Scientist: A tyrosine sits beside a proline in a loop of our target, a zinc finger CHCC-type domain-containing protein from Alphaproteobacteria. Our binder is an antibody Fv.

The target: MADNIVPHFHNDAGVPVIEIGSHEFMCVGANPPFDHPHVFLDLGNDNEIICPYCSTLYRYAPDLAAGEARPPECVLKDVA

The starting design: VH: QLQLQESGPGLVKPSETLTLTCTVSGGSISISDVEWVWIRQPPGKGLEWIGHISYSGRTDYNPSLKSRVTVSVDTSKNQFSLKLNSVAATDTALYYCARHSHSRYVSGLDIWGQGTLVTVSS VL: QSALTQPASVSGSPGQSITISCTGTSSDFYSDNYISWYQQHPGKAPELMIYKASKRPSGVSDRFSGSKSGNTASLTISGLQAEDEADYYCSSIVLGPIEVFGGGTKLTVL

Backbone model:
């Protein structure tokens, strides 16, 4: 029931690439005040996508569970 | 349903500052997955993106206008505004405010104001 | 000096299908997520017809479809009707972020 929430990722770590286990997600940017608009992104049939706000490259990693990221600190935990 | 309405002067003298306001009704301006956008269209010509502002106050501007443009938001009035300094005849255009959505359900400039004509003339 | 190139005009007869092209660079079209199409009738504000290259907002007729191949996005209108006569603009969000529009295409229904 609660597990169909789209994962939220951020790049406070400042890495050039975040690997993710989901095709649909929200990019939220960084901690306030450096956050950007929360943007829904969909990889579709592509293996990667770049957020136009923060330039973070997201790459699909099939060994990760939905909602996971590498590095794992890029998962936004317990967002509203 | 959310609606946008532009307001401001229809005539501005060269070298002066153009100020336009967009009033948002039927919903809150403080939404995390949208941007509030200014776009213009010179008579008989195409659309030109001016800039935008997000709920957190981040602005981004068209590089060709960046030195003259400021976009701001007033959440207490549910409004956002455009300031364009040092106007010239080439700034004569129909000015639109719009909402850019970034949601799962729709993405893009999904809600537009009706537009307001601004003429720059002595 | 548009960053995205569209033909200035296209025409078709009622009931036909027409396609409007929009060509950019690879940096203009690095993701389908940011490609949109707008319809503008004379004297009216633009209306979003296609987003994410191929998706329709609620309320937009399924006669409108979008696609992308390489650095060319396409809007196809099937079953052409008189009310489809309008100007059509493609757009993309590029890094910055900034939004760029095509120069616009006038569709005439003969």
């Amino acid at each position: 029931m609660a597990d169909n929430i789209v994962p939220h990722f951020h790049n406070d770590a400042g890495v050039p690439v975040i690997e993710i286990g989901s095709h649909e997600f929200m990019c939220v940017g960084a901690n306030p005040p450096f956050d950007h608009p929360h943007v829904f992104l969909d990889l579709g049939n592509d293996n990667e996508i770049i957020c136009p706000y923060c330039s973070t490259l997201y790459r699909y990693a099939p060994d990760l569970a939905a909602g996971e990221a590498r590095p794992p600190e890029c998962v936004l935990k317990d967002v509203a | 349903q959310l609606q946008l309405q532009e307001s401001g002067p229809g005539l501005v003298k060269p070298s002066e500052t153009l100020t336009l306001t967009c009033t948002v009704s039927g919903g809150s301006i403080s939404i995390s997955d949208v941007e509030w956008v200014w776009i213009r269209q010179p008579p008989g010509k195409g659309l030109e993106w001016i800039g935008h502002i997000s709920y957190s106050g981040r602005t981004d501007y068209n590089p060709s206008l960046k030195s003259r443009v400021t976009v701001s938001v007033d959440t207490s009035k549910n409004q956002f505004s455009l300031k364009l300094n040092s106007v010239a005849a080439t700034d004569t255009a129909l000015y639109y405010c719009a909402r850019h959505s970034h949601s799962r359900y729709v993405s893009g400039l999904d809600i537009w104001g009706q537009g307001t004509l601004v003429t720059v003339s002595s | 000096q548009s960053a995205l190139t569209q033909p200035a005009s296209v025409s078709g007869s009622p009931g036909q299908s027409i396609t409007i092209s929009c060509t950019g660079t690879s940096s203009d079209f690095y993701s389908d997520n940011y490609i949109s199409w707008y319809q503008q009738h004379p004297g009216k504000a633009p209306e979003l017809m296609i987003y994410k290259a191929s998706k329709r907002p609620s309320g937009v007729s399924d006669r409108f479809s979008g696609s992308k191949s390489g650095n060319t996005a396409s809007l196809t209108i099937s079953g052409l009707q008189a009310e489809d006569e309008a100007d059509y603009y493609c757009s993309s969000i590029v890094l910055g972020p900034i939004e760029v529009f095509g120069g616009g295409t006038k569709l005439t229904v003969l």

Colleague: Structures and binding outcomes here are all computed, not measured. Numbering runs sequentially along each chain. Antibody residues are marked heavy or light; unmarked ones, like that tyrosine, Y53, are the target's.

Scientist: Light L95 in CDR-L3 rests against P52. Give me a call on light L95W: keep, cut, or indifferent?

Colleague: Indifferent; predicted binding is flat. Tryptophan trades P52 for S55, and heavy Y105 picks up M1, perhaps an even exchange. Ties leave the incumbent, our best design so far, in place.

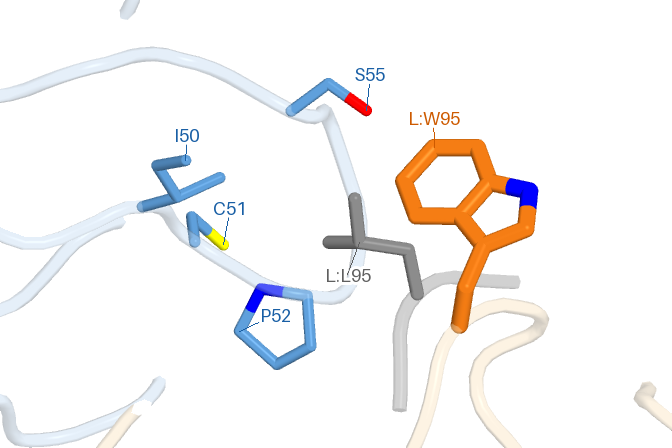
Light L95W near target I50, C51, P52 and S55, with the old side chain gray, the new orange and target residues blue. Here and below, any dashes link polar atoms that lie close in one sampled model; the discussion ignores those that don't recur across predictions.

Scientist: Light P97, in the same loop, touches P52 and Y53. Predict the outcome of light P97M on complex formation.

Colleague: It should be unaffected. Methionine meets the same pair, so its length apparently adds nothing.

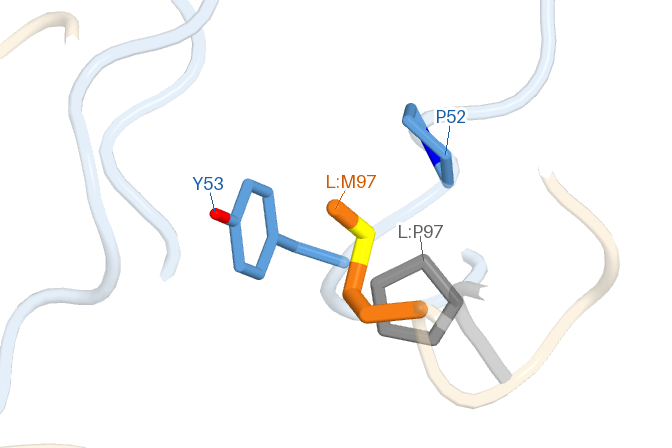
Light P97M beside target P52 and Y53.

Scientist: Heavy S32 in CDR-H1 lies against H38, their backbones hydrogen-bonded. Might heavy S32Y bind more poorly?

Colleague: No; predicted binding is similar. Tyrosine keeps both interactions, and a backbone bond probably cares little about the side chain.

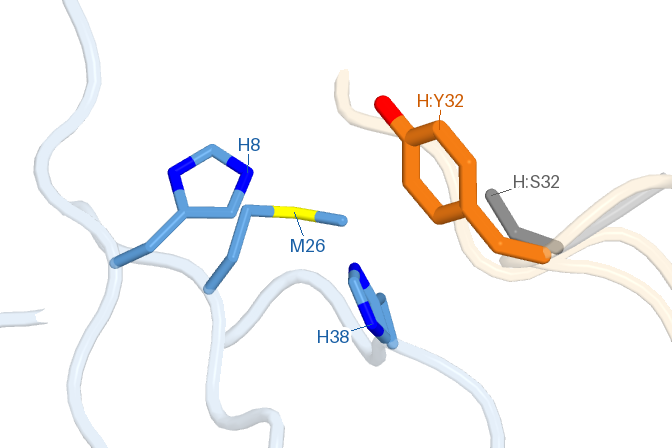
Heavy S32Y with target H8, M26 and H38.

Scientist: Heavy S103 in CDR-H3 only grazes F40. Does heavy S103T raise, lower, or preserve binding?

Colleague: Preserves it, as modelled. Even with its extra methyl, threonine hardly reaches F40.

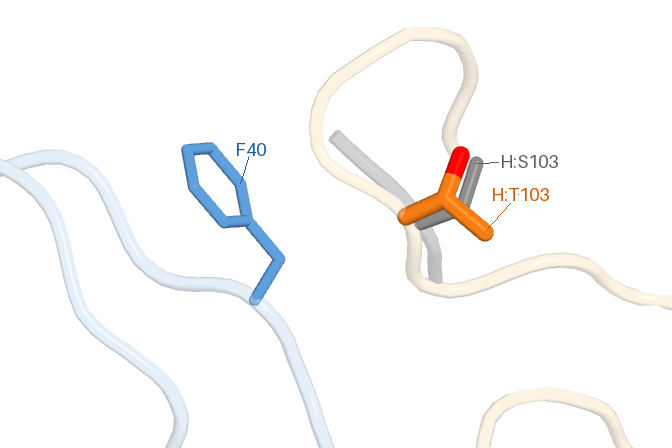
Heavy S103T near target F40.

Scientist: Back to light P97, against P52 and Y53. Rate light P97A as positive, negative, or null for affinity.

Colleague: Positive, by prediction, so it joins the incumbent. Alanine still touches Y53, and both it and light G96 form backbone hydrogen bonds with P52. Proline lacks a backbone NH and restricts the loop. Methionine lifts those limits too, so alanine's smallness is probably what lets the loop settle.

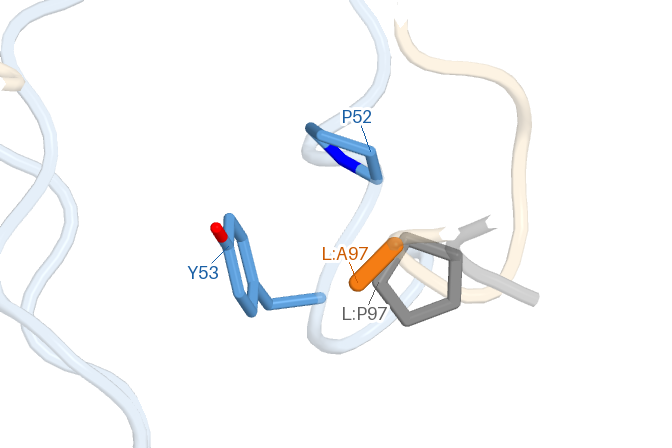
Light P97A beside target P52 and Y53.

Scientist: Heavy S54 in CDR-H2 contacts P37. Your call on heavy S54V: keep, cut, or indifferent?

Colleague: Cut; predicted binding worsens. Valine still meets P37, but heavy E35 loses that contact and heavy Y55 loses its hydrogen bond to D35. Branching so near the backbone may disturb the local fit.

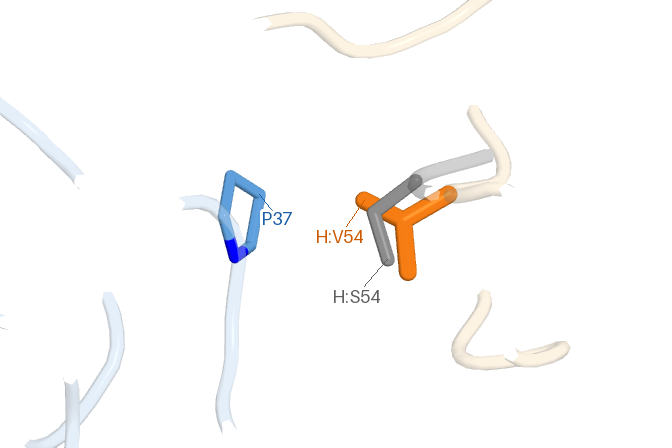
Heavy S54V next to target P37.

Scientist: In the incumbent, heavy Y55 still bonds to D35. Predict what heavy Y55N does to complex formation.

Colleague: No effect is predicted. Asparagine finds no lasting contact, and heavy R58 slips off H36, so both interactions look dispensable.

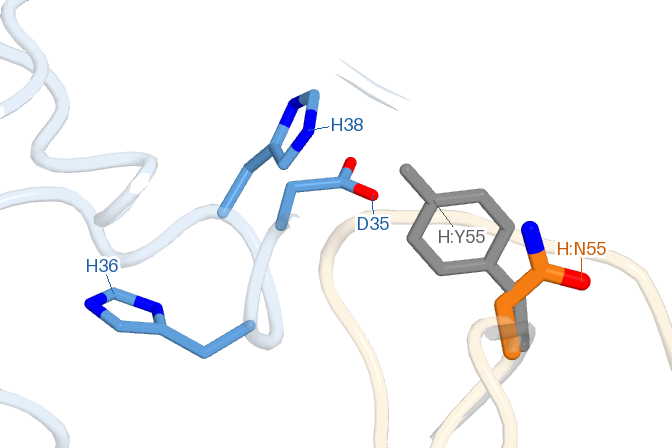
Heavy Y55N with target D35, H36 and H38.

Scientist: This round returns to heavy S32, paired with H38. Might heavy S32D bind more poorly?

Colleague: No; similar binding is expected. Aspartate keeps the contacts and adds a hydrogen bond to H38, which may only repay the cost of shedding water.

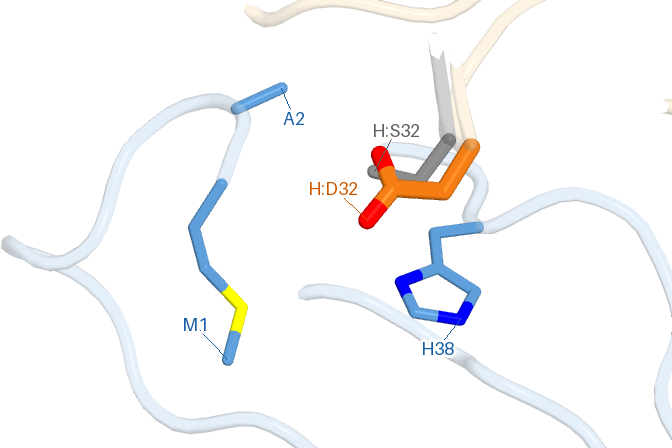
Heavy S32D with target M1, A2 and H38.

Scientist: Consider light L95M, replacing the leucine on P52. Does it raise, lower, or preserve binding?

Colleague: It is predicted to preserve it. Methionine spreads across I50, P52 and S55, yet wider contact brings no evident benefit.

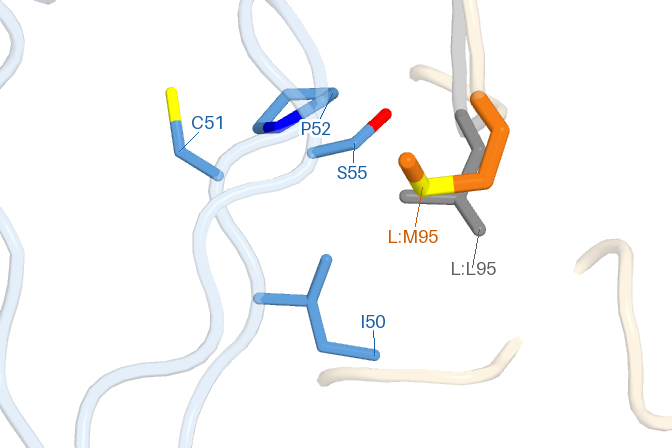
Light L95M among target I50, C51, P52 and S55.

Scientist: Heavy R58 in CDR-H2 leans on H36 and Y53, hydrogen-bonding to the latter's backbone. Rate heavy R58K for affinity.

Colleague: Null, as computed. Lysine retains only H36, suggesting that arginine's hold on Y53 contributes little.

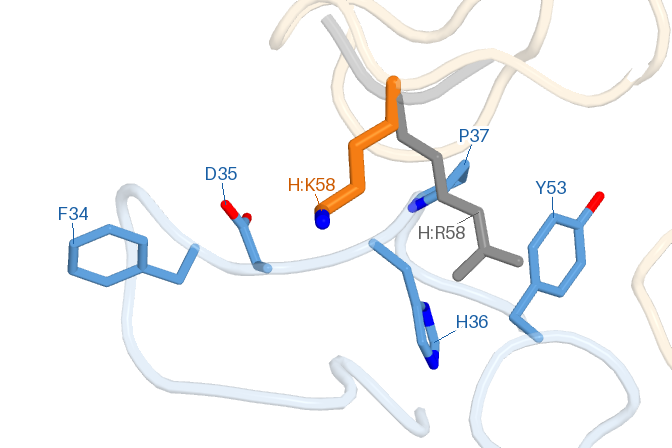
Heavy R58K with target F34, D35, H36, P37 and Y53.

Scientist: Heavy S54 again, resting on P37. Keep, cut, or indifferent for heavy S54W?

Colleague: Indifferent; modelled binding is flat. Tryptophan covers D35, H36 and P37, while heavy Y55 loses its bond to D35. Valine's penalty therefore looks more a matter of shape than size.

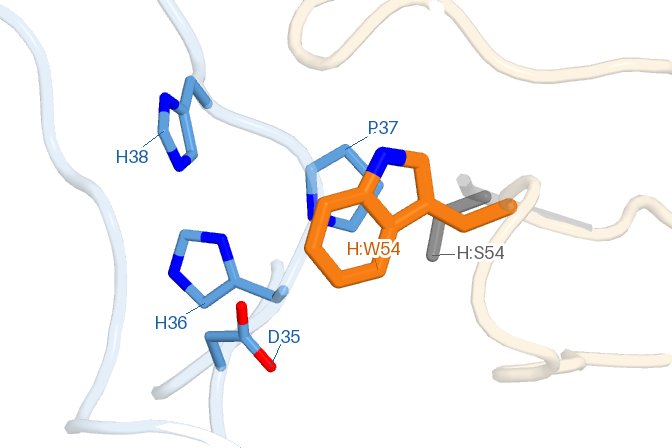
Heavy S54W along target D35, H36, P37 and H38.

Scientist: Light Y34 in CDR-L1 sits against L41 and P52. Predict the outcome of light Y34V on complex formation.

Colleague: It is predicted to be unaffected. Valine makes no consistent contact, while light N33 picks up L41. Something presumably offsets the lost ring, perhaps that contact or the hydroxyl's removal.

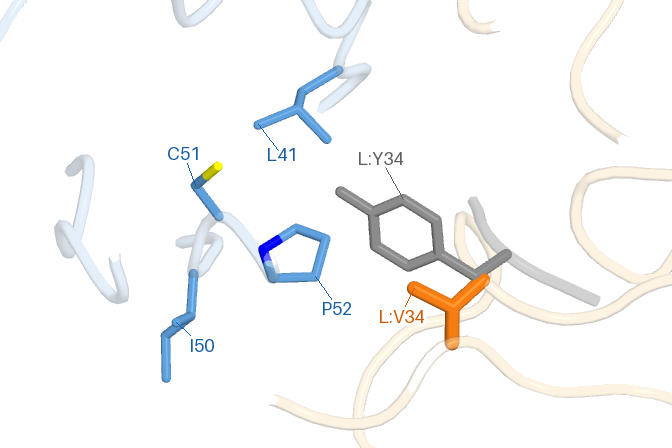
Light Y34V near target L41, I50, C51 and P52.

Scientist: Heavy R104 in CDR-H3 forms a salt bridge with E24 and lies on F40. Might heavy R104K bind more poorly?

Colleague: No; comparable binding is expected. Lysine keeps both interactions, though heavy R58 loses H36. Either long, positive side chain seems to serve.

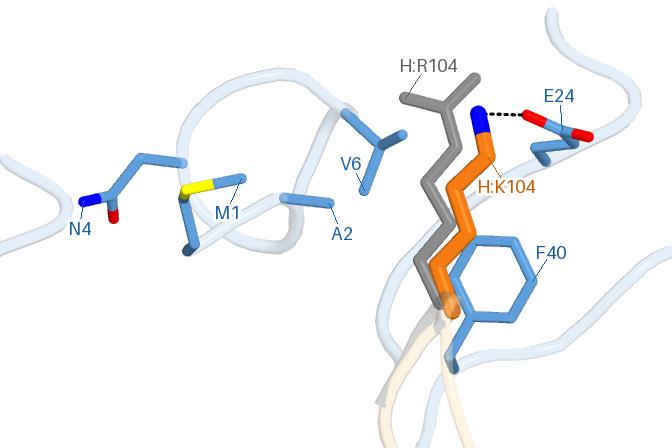
Heavy R104K with target residues including V6, E24 and F40.

Scientist: Heavy D33 in CDR-H1 touches H38. Does heavy D33F raise, lower, or preserve binding?

Colleague: Preserves it, in the predictions. Phenylalanine also touches H38, so the negative charge appears unnecessary.

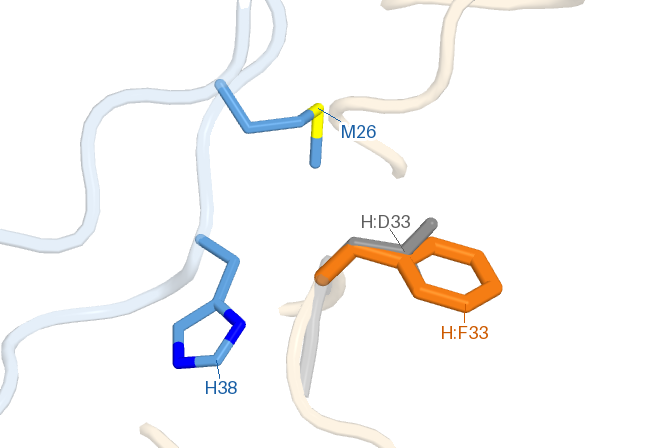
Heavy D33F beside target M26 and H38.

Scientist: Light Y34 still lies on L41 and P52. Rate light Y34F as positive, negative, or null.

Colleague: Positive, with a large predicted gain, and it enters the incumbent. The ring keeps both contacts, light Y30 gains a hydrogen bond to the I50 backbone, and light K52 a salt bridge with D42. The hydroxyl probably suited this hydrophobic patch poorly. Phenylalanine removes it while preserving the packing that valine gave up.

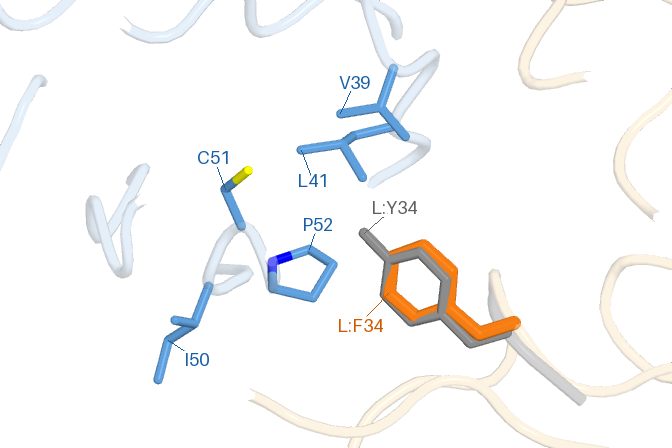
Light Y34F among target V39, L41, I50, C51 and P52.

Scientist: Heavy E35 in CDR-H1 contacts P37 and Y53, hydrogen-bonding to the tyrosine. Give me a call on heavy E35A.

Colleague: Keep; predicted binding improves, making this the incumbent. Alanine only brushes those residues, but heavy H52 now meets Y53 and light F34 reaches V39. Burying glutamate's charge may have cost more than its hydrogen bond returned.

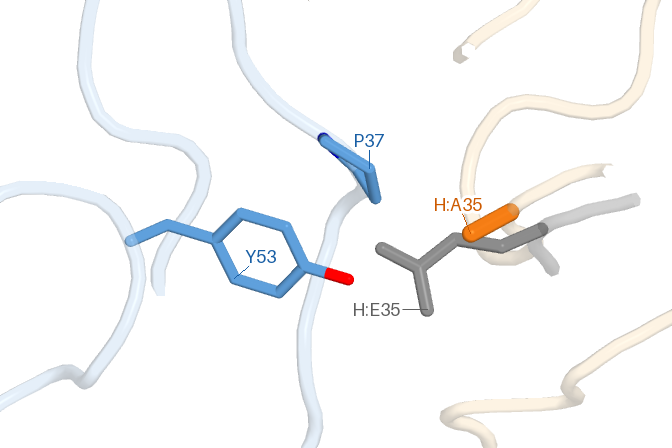
Heavy E35A near target P37 and Y53.

Scientist: Heavy D33 remains against H38. Predict the outcome of heavy D33R on complex formation.

Colleague: No difference is predicted. Arginine keeps H38 and adds M26. Acidic, aromatic and basic residues all tie here, suggesting a permissive position.

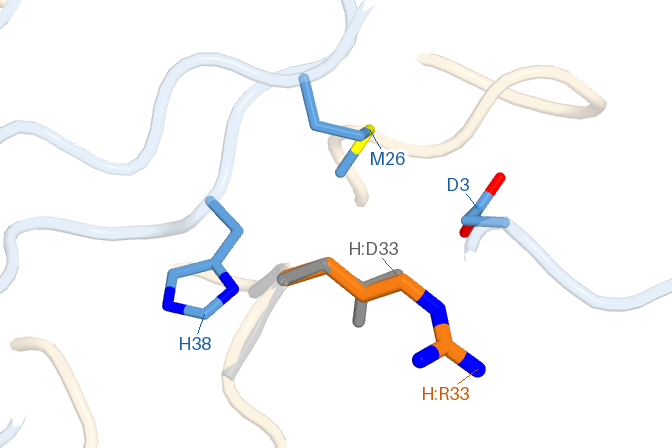
Heavy D33R with target D3, M26 and H38.

Scientist: Which design ranks highest overall?

Colleague: The one with light P97A + light Y34F + heavy E35A, predicted to bind far better than the start: VH: QLQLQESGPGLVKPSETLTLTCTVSGGSISISDVAWVWIRQPPGKGLEWIGHISYSGRTDYNPSLKSRVTVSVDTSKNQFSLKLNSVAATDTALYYCARHSHSRYVSGLDIWGQGTLVTVSS VL: QSALTQPASVSGSPGQSITISCTGTSSDFYSDNFISWYQQHPGKAPELMIYKASKRPSGVSDRFSGSKSGNTASLTISGLQAEDEADYYCSSIVLGAIEVFGGGTKLTVL

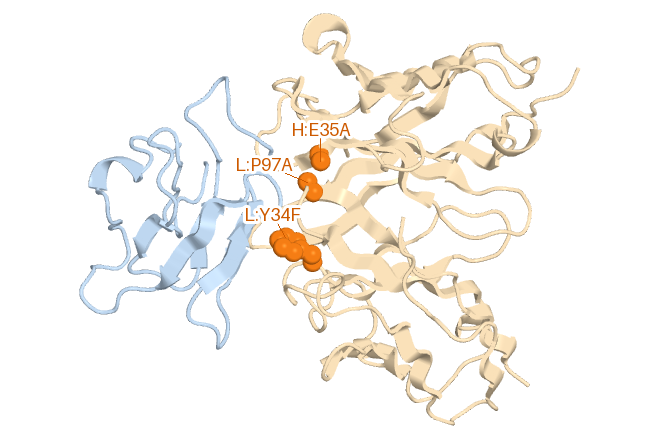
The whole final complex, target pale blue and binder pale orange, with side chains that differ from the start as orange spheres.

Scientist: So what does this target want from a binder?

Colleague: The predictions favor a close, largely nonpolar fit around P52 and Y53. That means an aromatic ring without a hydroxyl at light 34, against V39, L41 and P52; a small residue with a free backbone NH at light 97; and a small, uncharged one at heavy 35.

Backbone bonds from heavy S32 to H38 and heavy H102 to F40 also span the modelled interface, though no change tests their importance. Heavy 104 meets E24 and F40 with either arginine or lysine. Heavy 32, heavy 33 and light 95 tolerate varied side chains, and extra contacts there earn no predicted gain.

The predictions argue against valine at heavy 54, glutamate at heavy 35, proline or methionine at light 97, and tyrosine or valine at light 34.